# Antibody variants against a cyclic-phosphate processing Receiver domain-containing protein

The antibody Fv covered a surface of loops and helices on its target, a cyclic-phosphate processing Receiver domain-containing protein. A long loop presented a tyrosine, a glutamate and a phenylalanine, while the adjoining helices offered leucines among polar side chains.

Target sequence: MINVYLDDIRPCPRGFVAARSAEECLLLLTECEVDILSLDYELGFGQPNGLAVVHGLIAANKYPKRIFVHSSSMLGRANMVRDLRAANPAGVEVHDGPMPPSVLREAAEERRDA

Starting antibody: VH: QVQLQESGPGLVKPSETLSLTCTVSGFSDSLIRYHWVRQAPGKGLEWLGVIWILGRSGYNTPFTSRLTISVDTSKNQFSLKLSSVTAADTAVYYCARRDDSAFAHWGQGTLVTVSS VL: EIVLTQSPDFQSVTPKEKVTITCRASQSLYVSLHWYQQKPDQSPKLLIKHTSVLESGIPSRFSGSGSGTDFTLTINSLEAEDAATYYCQQGFMDPETFGQGTKLEIK

Predicted structure:
């Protein structure tokens, strides 16, 4: 399993694979088994916002185990979380906010074994 | 309370460079985006481009060869330069700030006329 | 580029009537659509963000609805001060785009 961090600007945390666009993120979600996904809402120039990833997950019916939304956009975050929770994917955690330090430490420690 | 104000020459000759400055009452979070939008007389709104406080920028496709947007954080300003202007560039130019994906804060606008 | 097409281009309206303005997008925006009011010689003013969220200070007679490609701005009881041009704007993807505008005039 891998962990994916979708952000166009912020440094990728240790133990994560960076996705810099919605398309790149959805490709990783299709081709890999993902444990933790952390989503931004506002992405880089020429990119759709993070709702594109949320609806791509819903359409494919293939989810990571845990989803966090780390965006500072309050309404963007609320809309992403709302749509994921309305889809109600079985066995998937949906968190309305960024990863807490304990999750970041867990991901970093898993990466040490590689 | 955010305030934006455009400044610059109201008259520019054809083929020259249009140069405008937007003064912002205190720059905020480095992730906030600042934009230029224009409106030709009697026409609709046209998005020109965006800049972050960290200096990354993006331009609408028709303007990529002529438009430069830059930022000066020491002066709380960002600027627009549009080269090789024609009468089609006559418009009211607005600066705007995007909050939560919407343009909640706009300057008052400044008319720039391109004329001999 | 995402194209936004508003309807109607112009409408002459009577005070106290319900007014509906539509915006159709060339591709799904999900809920990433915003509405602005612009009076003559003034800057645009944000009315509604993310399809249906009323901006602070905007009268409750304004409302928004829709999703995907079809969006509606409604003024439930028109007041004379609502005579203006209205624009939709998509916040889904850069470059940002606006609808062509809908002008409301009082009969």
């Amino acid at each position: 399993m891998i962990n994916v961090y979708l952000d166009d600007i912020r440094p990728c945390p240790r133990g994560f694979v960076a996705a810099r666009s919605a398309e790149e993120c959805l490709l990783l979600l299709t081709e890999c088994e993902v444990d933790i996904l952390s989503l931004d809402y506002e992405l880089g120039f020429g990119q759709p916002n993070g709702l594109a990833v949320v609806h791509g997950l819903i359409a494919a019916n293939k989810y990571p185990k845990r989803i966090f939304v780390h965006s500072s956009s309050m309404l963007g975050r609320a809309n992403m979380v709302r749509d994921l929770r309305a889809a109600n994917p079985a066995g998937v955690e949906v968190h309305d906010g960024p990863m807490p330090p304990s999750v970041l430490r867990e991901a970093a420690e898993e990466r040490r074994d590689a | 309370q955010v305030q934006l104000q455009e400044s610059g020459p109201g008259l520019v000759k054809p083929s020259e460079t249009l140069s405008l400055t937007c003064t912002v009452s205190g720059f905020s979070d480095s992730l906030i985006r600042y934009h230029w939008v224009r409106q030709a007389p009697g026409k609709g709104l046209e998005w020109l481009g965006v800049i972050w406080i960290l200096g990354r920028s993006g331009y609408n496709t028709p303007f990529t060869s002529r438009l430069t947007i830059s930022v000066d954080t020491s002066k709380n300003q960002f600027s627009l330069k549009l080269s090789s202007v024609t009468a089609a560039d006559t418009a009211v130019y607005y600066c705007a700030r995007r909050d939560d994906s919407a343009f909640a804060h706009w300057g008052q606008g400044t008319l720039v006329t391109v004329s001999s | 580029e995402i194209v936004l097409t508003q309807s109607p281009d112009f409408q002459s309206v009577t005070p106290k009537e319900k007014v509906t303005i539509t915006c159709r997008a060339s591709q799904s925006l999900y809920v990433s659509l915003h509405w602005y009011q612009q009076k003559p010689d003034q800057s645009p003013k944000l009315l509604i963000k993310h399809t249906s969220v009323l901006e602070s200070g905007i009268p409750s007679r304004f409302s928004g609805s829709g999703s995907g490609t079809d969006f509606t701005l409604t003024i439930n009881s028109l007041e004379a001060e609502d005579a203006a041009t209205y624009y939709c704007q998509q916040g889904f993807m850069d470059p940002e785009t606006f609808g062509q505008g809908t002008k409301l005039e009082i009969k």

Residues are numbered sequentially along each chain shown, rather than by an antibody scheme. Every structure here was predicted, and every outcome was computed from the modelled interface rather than measured.

## Round 1: Heavy-chain D100→Y

In CDR-H3, heavy-chain D100 lay against target S73 and L75, hydrogen-bonding to S73 and to the backbone of L75. Mutating it to tyrosine brought a large predicted loss, and the starting design was retained.

The variant could not be placed reliably on the target, so its contacts were unknown. A bulky ring probably could not replace a compact carboxylate that accepted hydrogen bonds so close to the target's backbone.

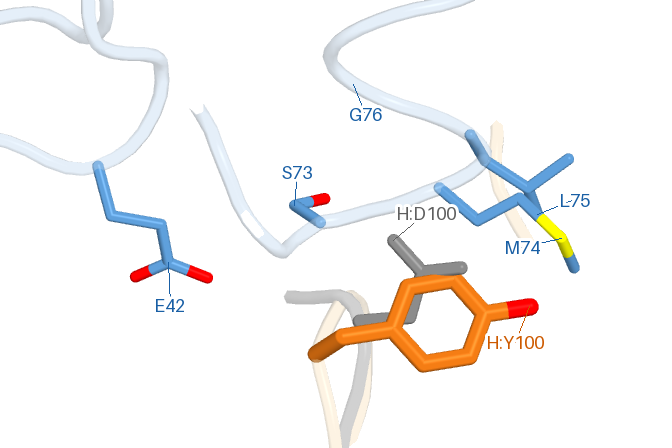
Heavy-chain D100→Y laid onto the earlier design's pose, with the old side chain gray, the new one orange, and target E42, S73, M74, L75 and G76 blue. Here and below, any dashes link polar atoms that lie close in one sampled model; the text follows the consensus of the predictions, so the two can differ.

## Round 2: Heavy-chain W52→N

Heavy-chain W52, in CDR-H2, only grazed target I9 and F45 despite its size. With asparagine there, computed binding went up, and this variant became the best design so far.

The asparagine made only marginal contact with target I9. Elsewhere, heavy-chain R56 gained a hydrogen bond to the backbone of target D8, while heavy-chain R33 lost its bond to the backbone of target L43. Removing an underused ring may have let CDR-H2 settle more favorably.

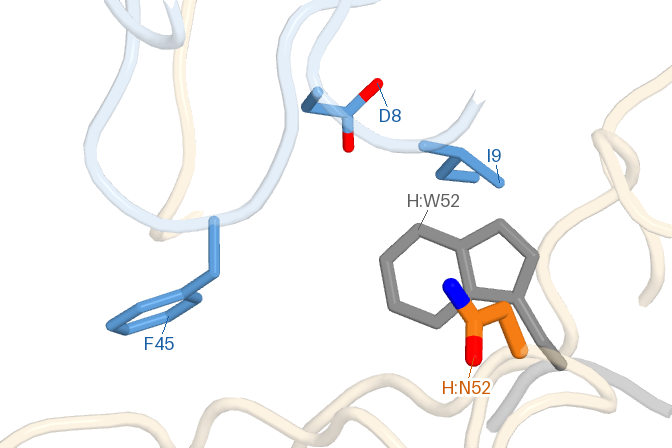
Heavy-chain W52→N beside target D8, I9 and F45.

## Round 3: Light-chain H50→F

Light-chain H50, in CDR-L2, rested against target Y41 and L75 and hydrogen-bonded to N79. Phenylalanine in its place was predicted to impair binding severely and was dropped.

No dependable model of the complex emerged. Phenylalanine kept an aromatic ring but lacked histidine's nitrogens, suggesting that the site needed their hydrogen bonding, the smaller ring, or both.

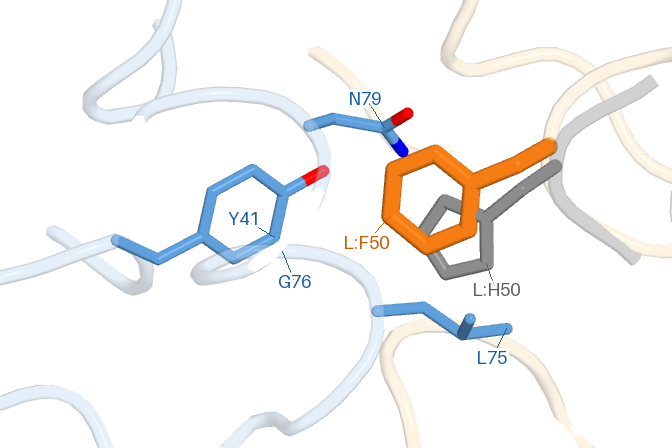
Light-chain H50→F with target Y41, L75, G76 and N79.

## Round 4: Light-chain D94→G

This CDR-L3 mutation removed the side chain of light-chain D94, which had leaned on target F45. Predicted affinity stayed about level, so aspartate remained.

Glycine merely brushed target F45, G46 and Q47, but neighboring light-chain P95 now lay against F45. That contact may have offset the missing one, and the aspartate's charge appeared dispensable.

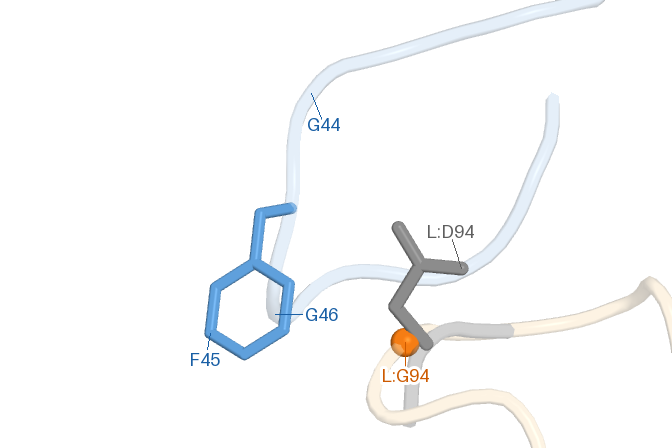
Light-chain D94→G next to target G44, F45 and G46.

## Round 5: Heavy-chain S101→H

Histidine replaced heavy-chain S101, a CDR-H3 residue that hydrogen-bonded to target E42. The variant came out far behind in the prediction and was set aside.

Its position on the target was too uncertain to assign contacts. Since histidine can also form hydrogen bonds, the likely problem was its size or geometry in a space suited to a small hydroxyl.

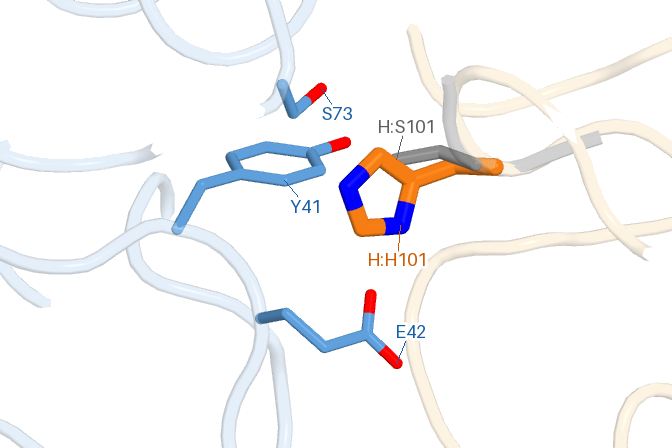
Heavy-chain S101→H near target Y41, E42 and S73.

## Round 6: Light-chain D94→W

Light-chain D94, still in contact with target F45, was changed to tryptophan. Computed binding went down, and the mutation was not kept.

The new ring lay against target G44 and F45, but heavy-chain W47 in the framework lost its own contact with F45. The added bulk seemed to compete with an existing aromatic partner for the same target residue.

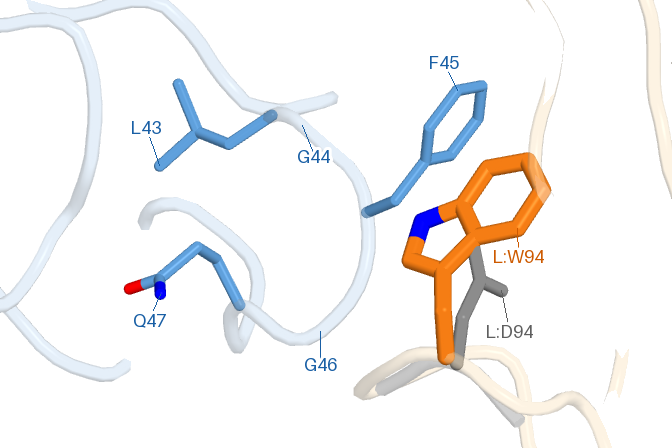
Light-chain D94→W along the target loop from L43 to Q47.

## Round 7: Light-chain S32→R

In CDR-L1, light-chain S32 hydrogen-bonded to target Y41 and N49. Predicted affinity fell steeply when it became arginine, leaving the best design so far unchanged.

The prediction gave no trustworthy binding arrangement. Arginine's length or positive charge may have been incompatible with this polar site, though no contacts were available to separate those explanations.

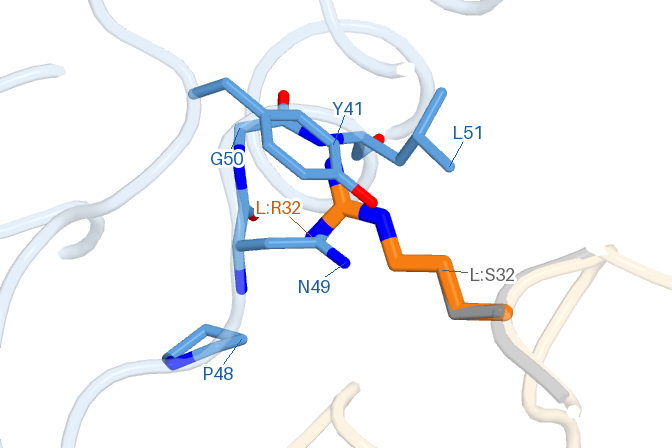
Light-chain S32→R laid onto the earlier design's pose, with target Y41, P48, N49, G50 and L51.

## Round 8: Heavy-chain L31→I

Heavy-chain L31, in CDR-H1, made hydrophobic contact with target I9. Exchanging it for isoleucine left computed binding essentially unchanged, and leucine stayed.

Isoleucine had no consistent contact with the target. Losing the contact at so little cost suggested that this position contributed little.

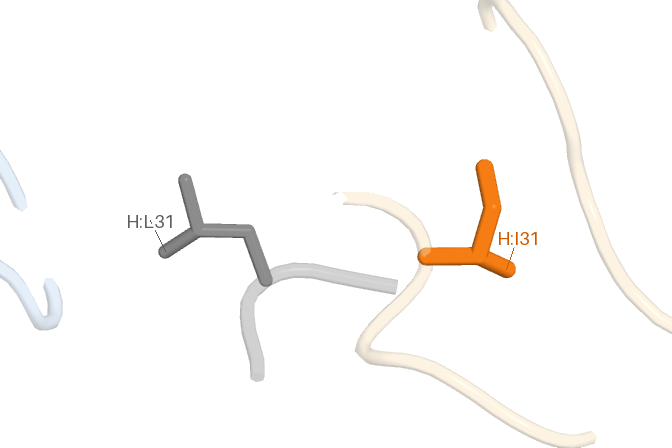
Heavy-chain L31→I with the old binder laid onto the new pose and no target residue near enough to draw.

## Round 9: Light-chain S32→E

Light-chain S32, the hydrogen-bond partner of target Y41 and N49, was mutated to glutamate. This was predicted to improve binding, and it joined heavy-chain W52→N in the best design so far.

Glutamate preserved those bonds and also nestled against target Y41 and L51. Heavy-chain S101 switched its side-chain hydrogen bond from target E42 to Y41, heavy-chain R33 traded its salt bridge with target E42 for simple packing, and heavy-chain D100 lost its hydrogen bond to target S73. Glutamate probably offered enough reach to add packing while, unlike arginine, ending in a group that suited the polar partners.

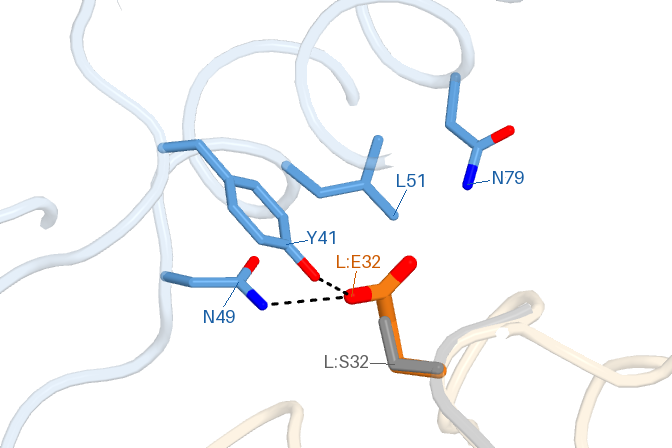
Light-chain S32→E among target Y41, N49, L51 and N79.

## Round 10: Light-chain Y30→S

The ring of light-chain Y30, in CDR-L1, covered L51 and H55 on a target helix. Shrinking it to serine caused a large predicted loss, so tyrosine was retained.

Serine made only glancing contact with target L51, H55, R82 and D83. It was probably too small to replace the broad surface that tyrosine had laid across the helix.

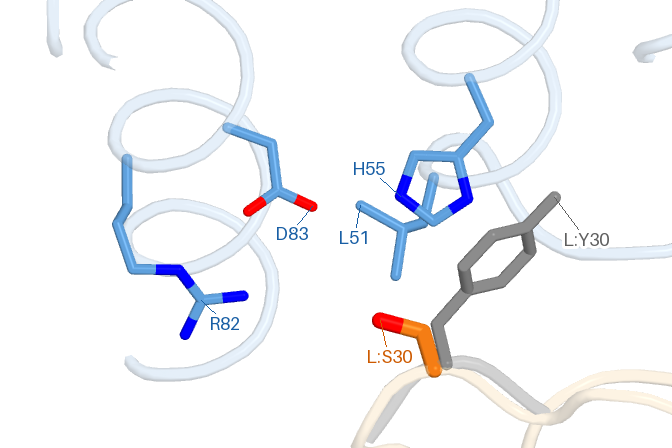
Light-chain Y30→S with target L51, H55, R82 and D83.

## Round 11: Heavy-chain L31→D

Heavy-chain L31, which by now touched target I9 and R10, was replaced with aspartate. The variant came out about even in the prediction and was not carried forward.

Aspartate formed a salt bridge with target R10 and hydrogen-bonded to the side chain and backbone of target S72, but it also sat near target D40. Repulsion between the acids, along with the cost of stripping water from a charge, may have cancelled the benefit.

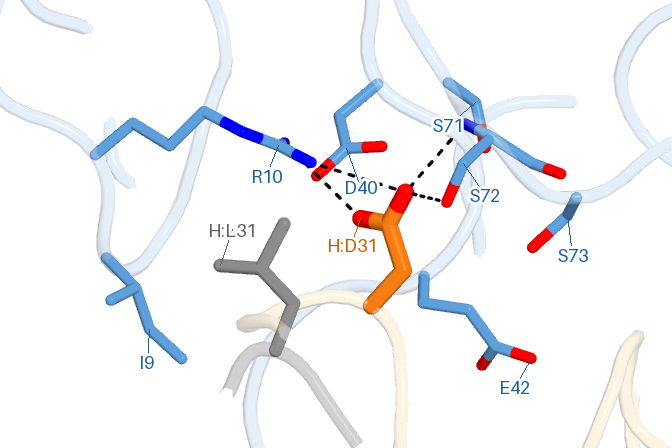
Heavy-chain L31→D amid target residues including I9, R10, D40 and S72.

## Round 12: Heavy-chain V50→T

Heavy-chain V50, in CDR-H2, sat against target F45. With the similarly shaped threonine, predicted affinity fell, and valine was kept.

Threonine scarcely met F45, and heavy-chain R33 lost both its salt bridge to target D8 and its packing against target E42. Swapping a methyl for a hydroxyl likely made a poorer surface for the phenyl ring and unsettled nearby contacts.

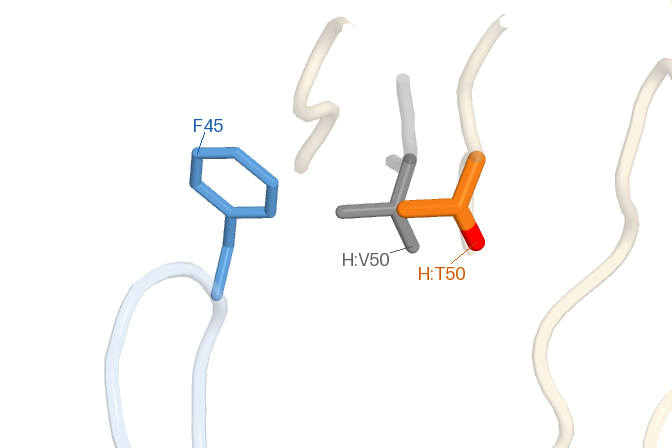
Heavy-chain V50→T beside target F45.

## Round 13: Heavy-chain S101→Y

At this stage heavy-chain S101 touched and hydrogen-bonded to target Y41, while its backbone bonded to target E42. Tyrosine sent computed binding sharply down and was rejected.

The ring contacted target Y41, E42 and N49, and the residue hydrogen-bonded to the backbone of target L43. Heavy-chain R33 regained its salt bridge to target E42, and heavy-chain D100 its bond to target S73. However, D100 lost its hydrogen bonds to the backbone of target M74 and L75, as well as its packing against L75. Accommodating a ring probably pulled CDR-H3 off that anchor, consistent with histidine's poor result.

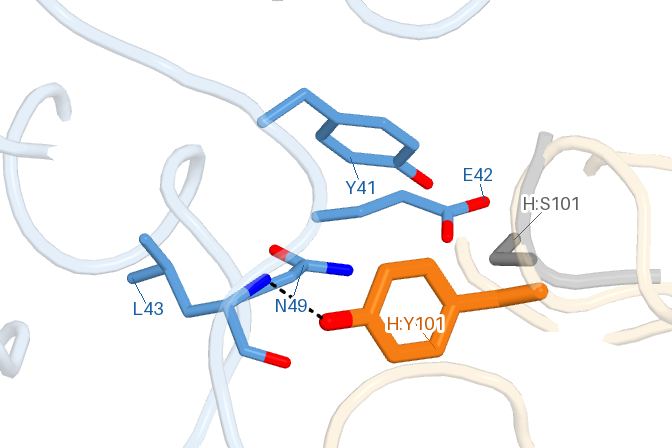
Heavy-chain S101→Y with target Y41, E42, L43 and N49.

## Round 14: Light-chain D94→S

Serine took the place of light-chain D94, which rested on target F45. The variant came out ahead in the prediction and became the best design so far.

Serine kept the F45 contact, and its backbone hydrogen-bonded to the backbone of target G46 and Q47, although light-chain F92 lost its packing against target N49. Serine may have been small enough to let the loops pair, unlike tryptophan, while supplying contact and conformational restraint that glycine lacked.

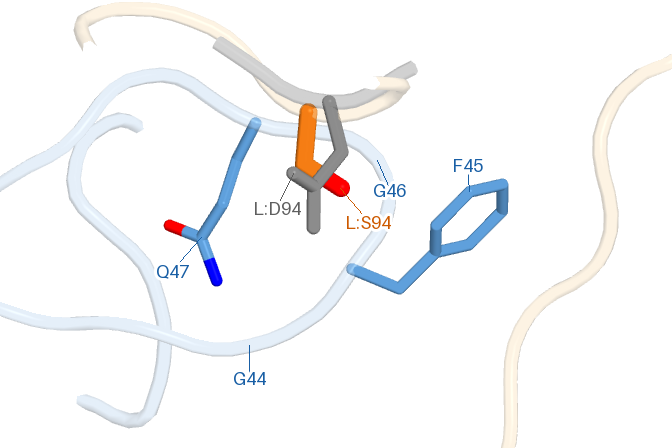
Light-chain D94→S alongside target G44, F45, G46 and Q47.

## Round 15: Light-chain H50→L

Light-chain H50, still touching target Y41 and L75 and hydrogen-bonded to N79, was mutated to leucine. The predicted loss was large, and histidine stayed.

Leucine held only the L75 contact. Hydrogen bonds also disappeared between heavy-chain S101 and target Y41, light-chain G91 and target N49, and light-chain S94 and target G46. Contacts gained elsewhere with target I9, N49 and S73 did not compensate. Together with the phenylalanine result, this suggested that histidine's polar ring helped position the surrounding interface.

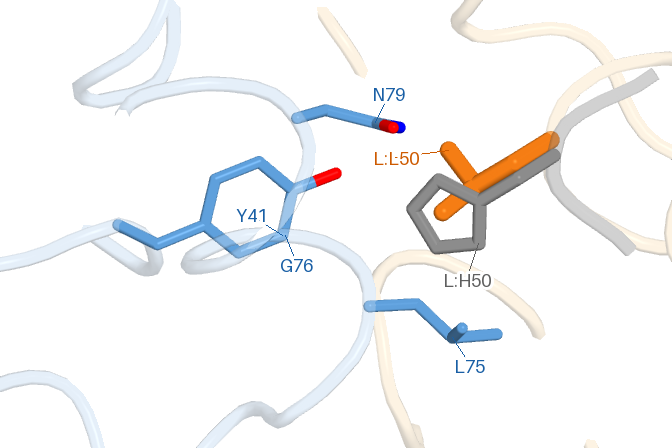
Light-chain H50→L with target Y41, L75, G76 and N79.

## The best design overall

The best design combined heavy-chain W52→N with light-chain S32→E/D94→S. It came out far ahead of the starting antibody in the prediction, with a confidently modelled interface.

Final antibody: VH: QVQLQESGPGLVKPSETLSLTCTVSGFSDSLIRYHWVRQAPGKGLEWLGVINILGRSGYNTPFTSRLTISVDTSKNQFSLKLSSVTAADTAVYYCARRDDSAFAHWGQGTLVTVSS VL: EIVLTQSPDFQSVTPKEKVTITCRASQSLYVELHWYQQKPDQSPKLLIKHTSVLESGIPSRFSGSGSGTDFTLTINSLEAEDAATYYCQQGFMSPETFGQGTKLEIK

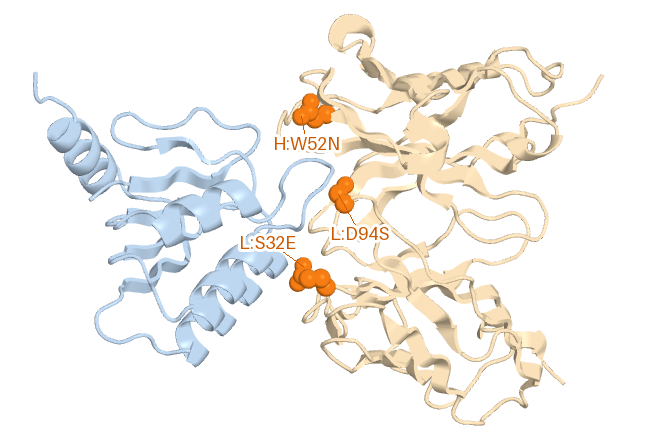
The whole final complex, with the target pale blue, the antibody pale orange and the side chains that differ from the start as orange spheres.

## What this target wants from a binder

Around target Y41, E42, N49 and N79, the predictions favored closely fitted polar residues: glutamate at light-chain 32, histidine at light-chain 50 and a small serine at heavy-chain 101. They also favored keeping heavy-chain D100, which in the final model hydrogen-bonded to the backbone of target M74, L75 and G76. Heavy-chain R33 and R98 formed salt bridges with target D8 and E42 respectively, though neither was varied.

On the nonpolar patches, the predictions favored tyrosine at light-chain 30 over target L51 and H55, and valine at heavy-chain 50, which shared target F45 with heavy-chain W47. Nearby, compact neutral polar residues did best: serine at light-chain 94 and asparagine at heavy-chain 52. Heavy-chain 31 tolerated both isoleucine and aspartate without benefit.

The predictions argued against rings at heavy-chain 100 and 101, tryptophan at heavy-chain 52 or light-chain 94, arginine at light-chain 32, purely hydrophobic residues at light-chain 50, and small polar replacements at light-chain 30 or heavy-chain 50.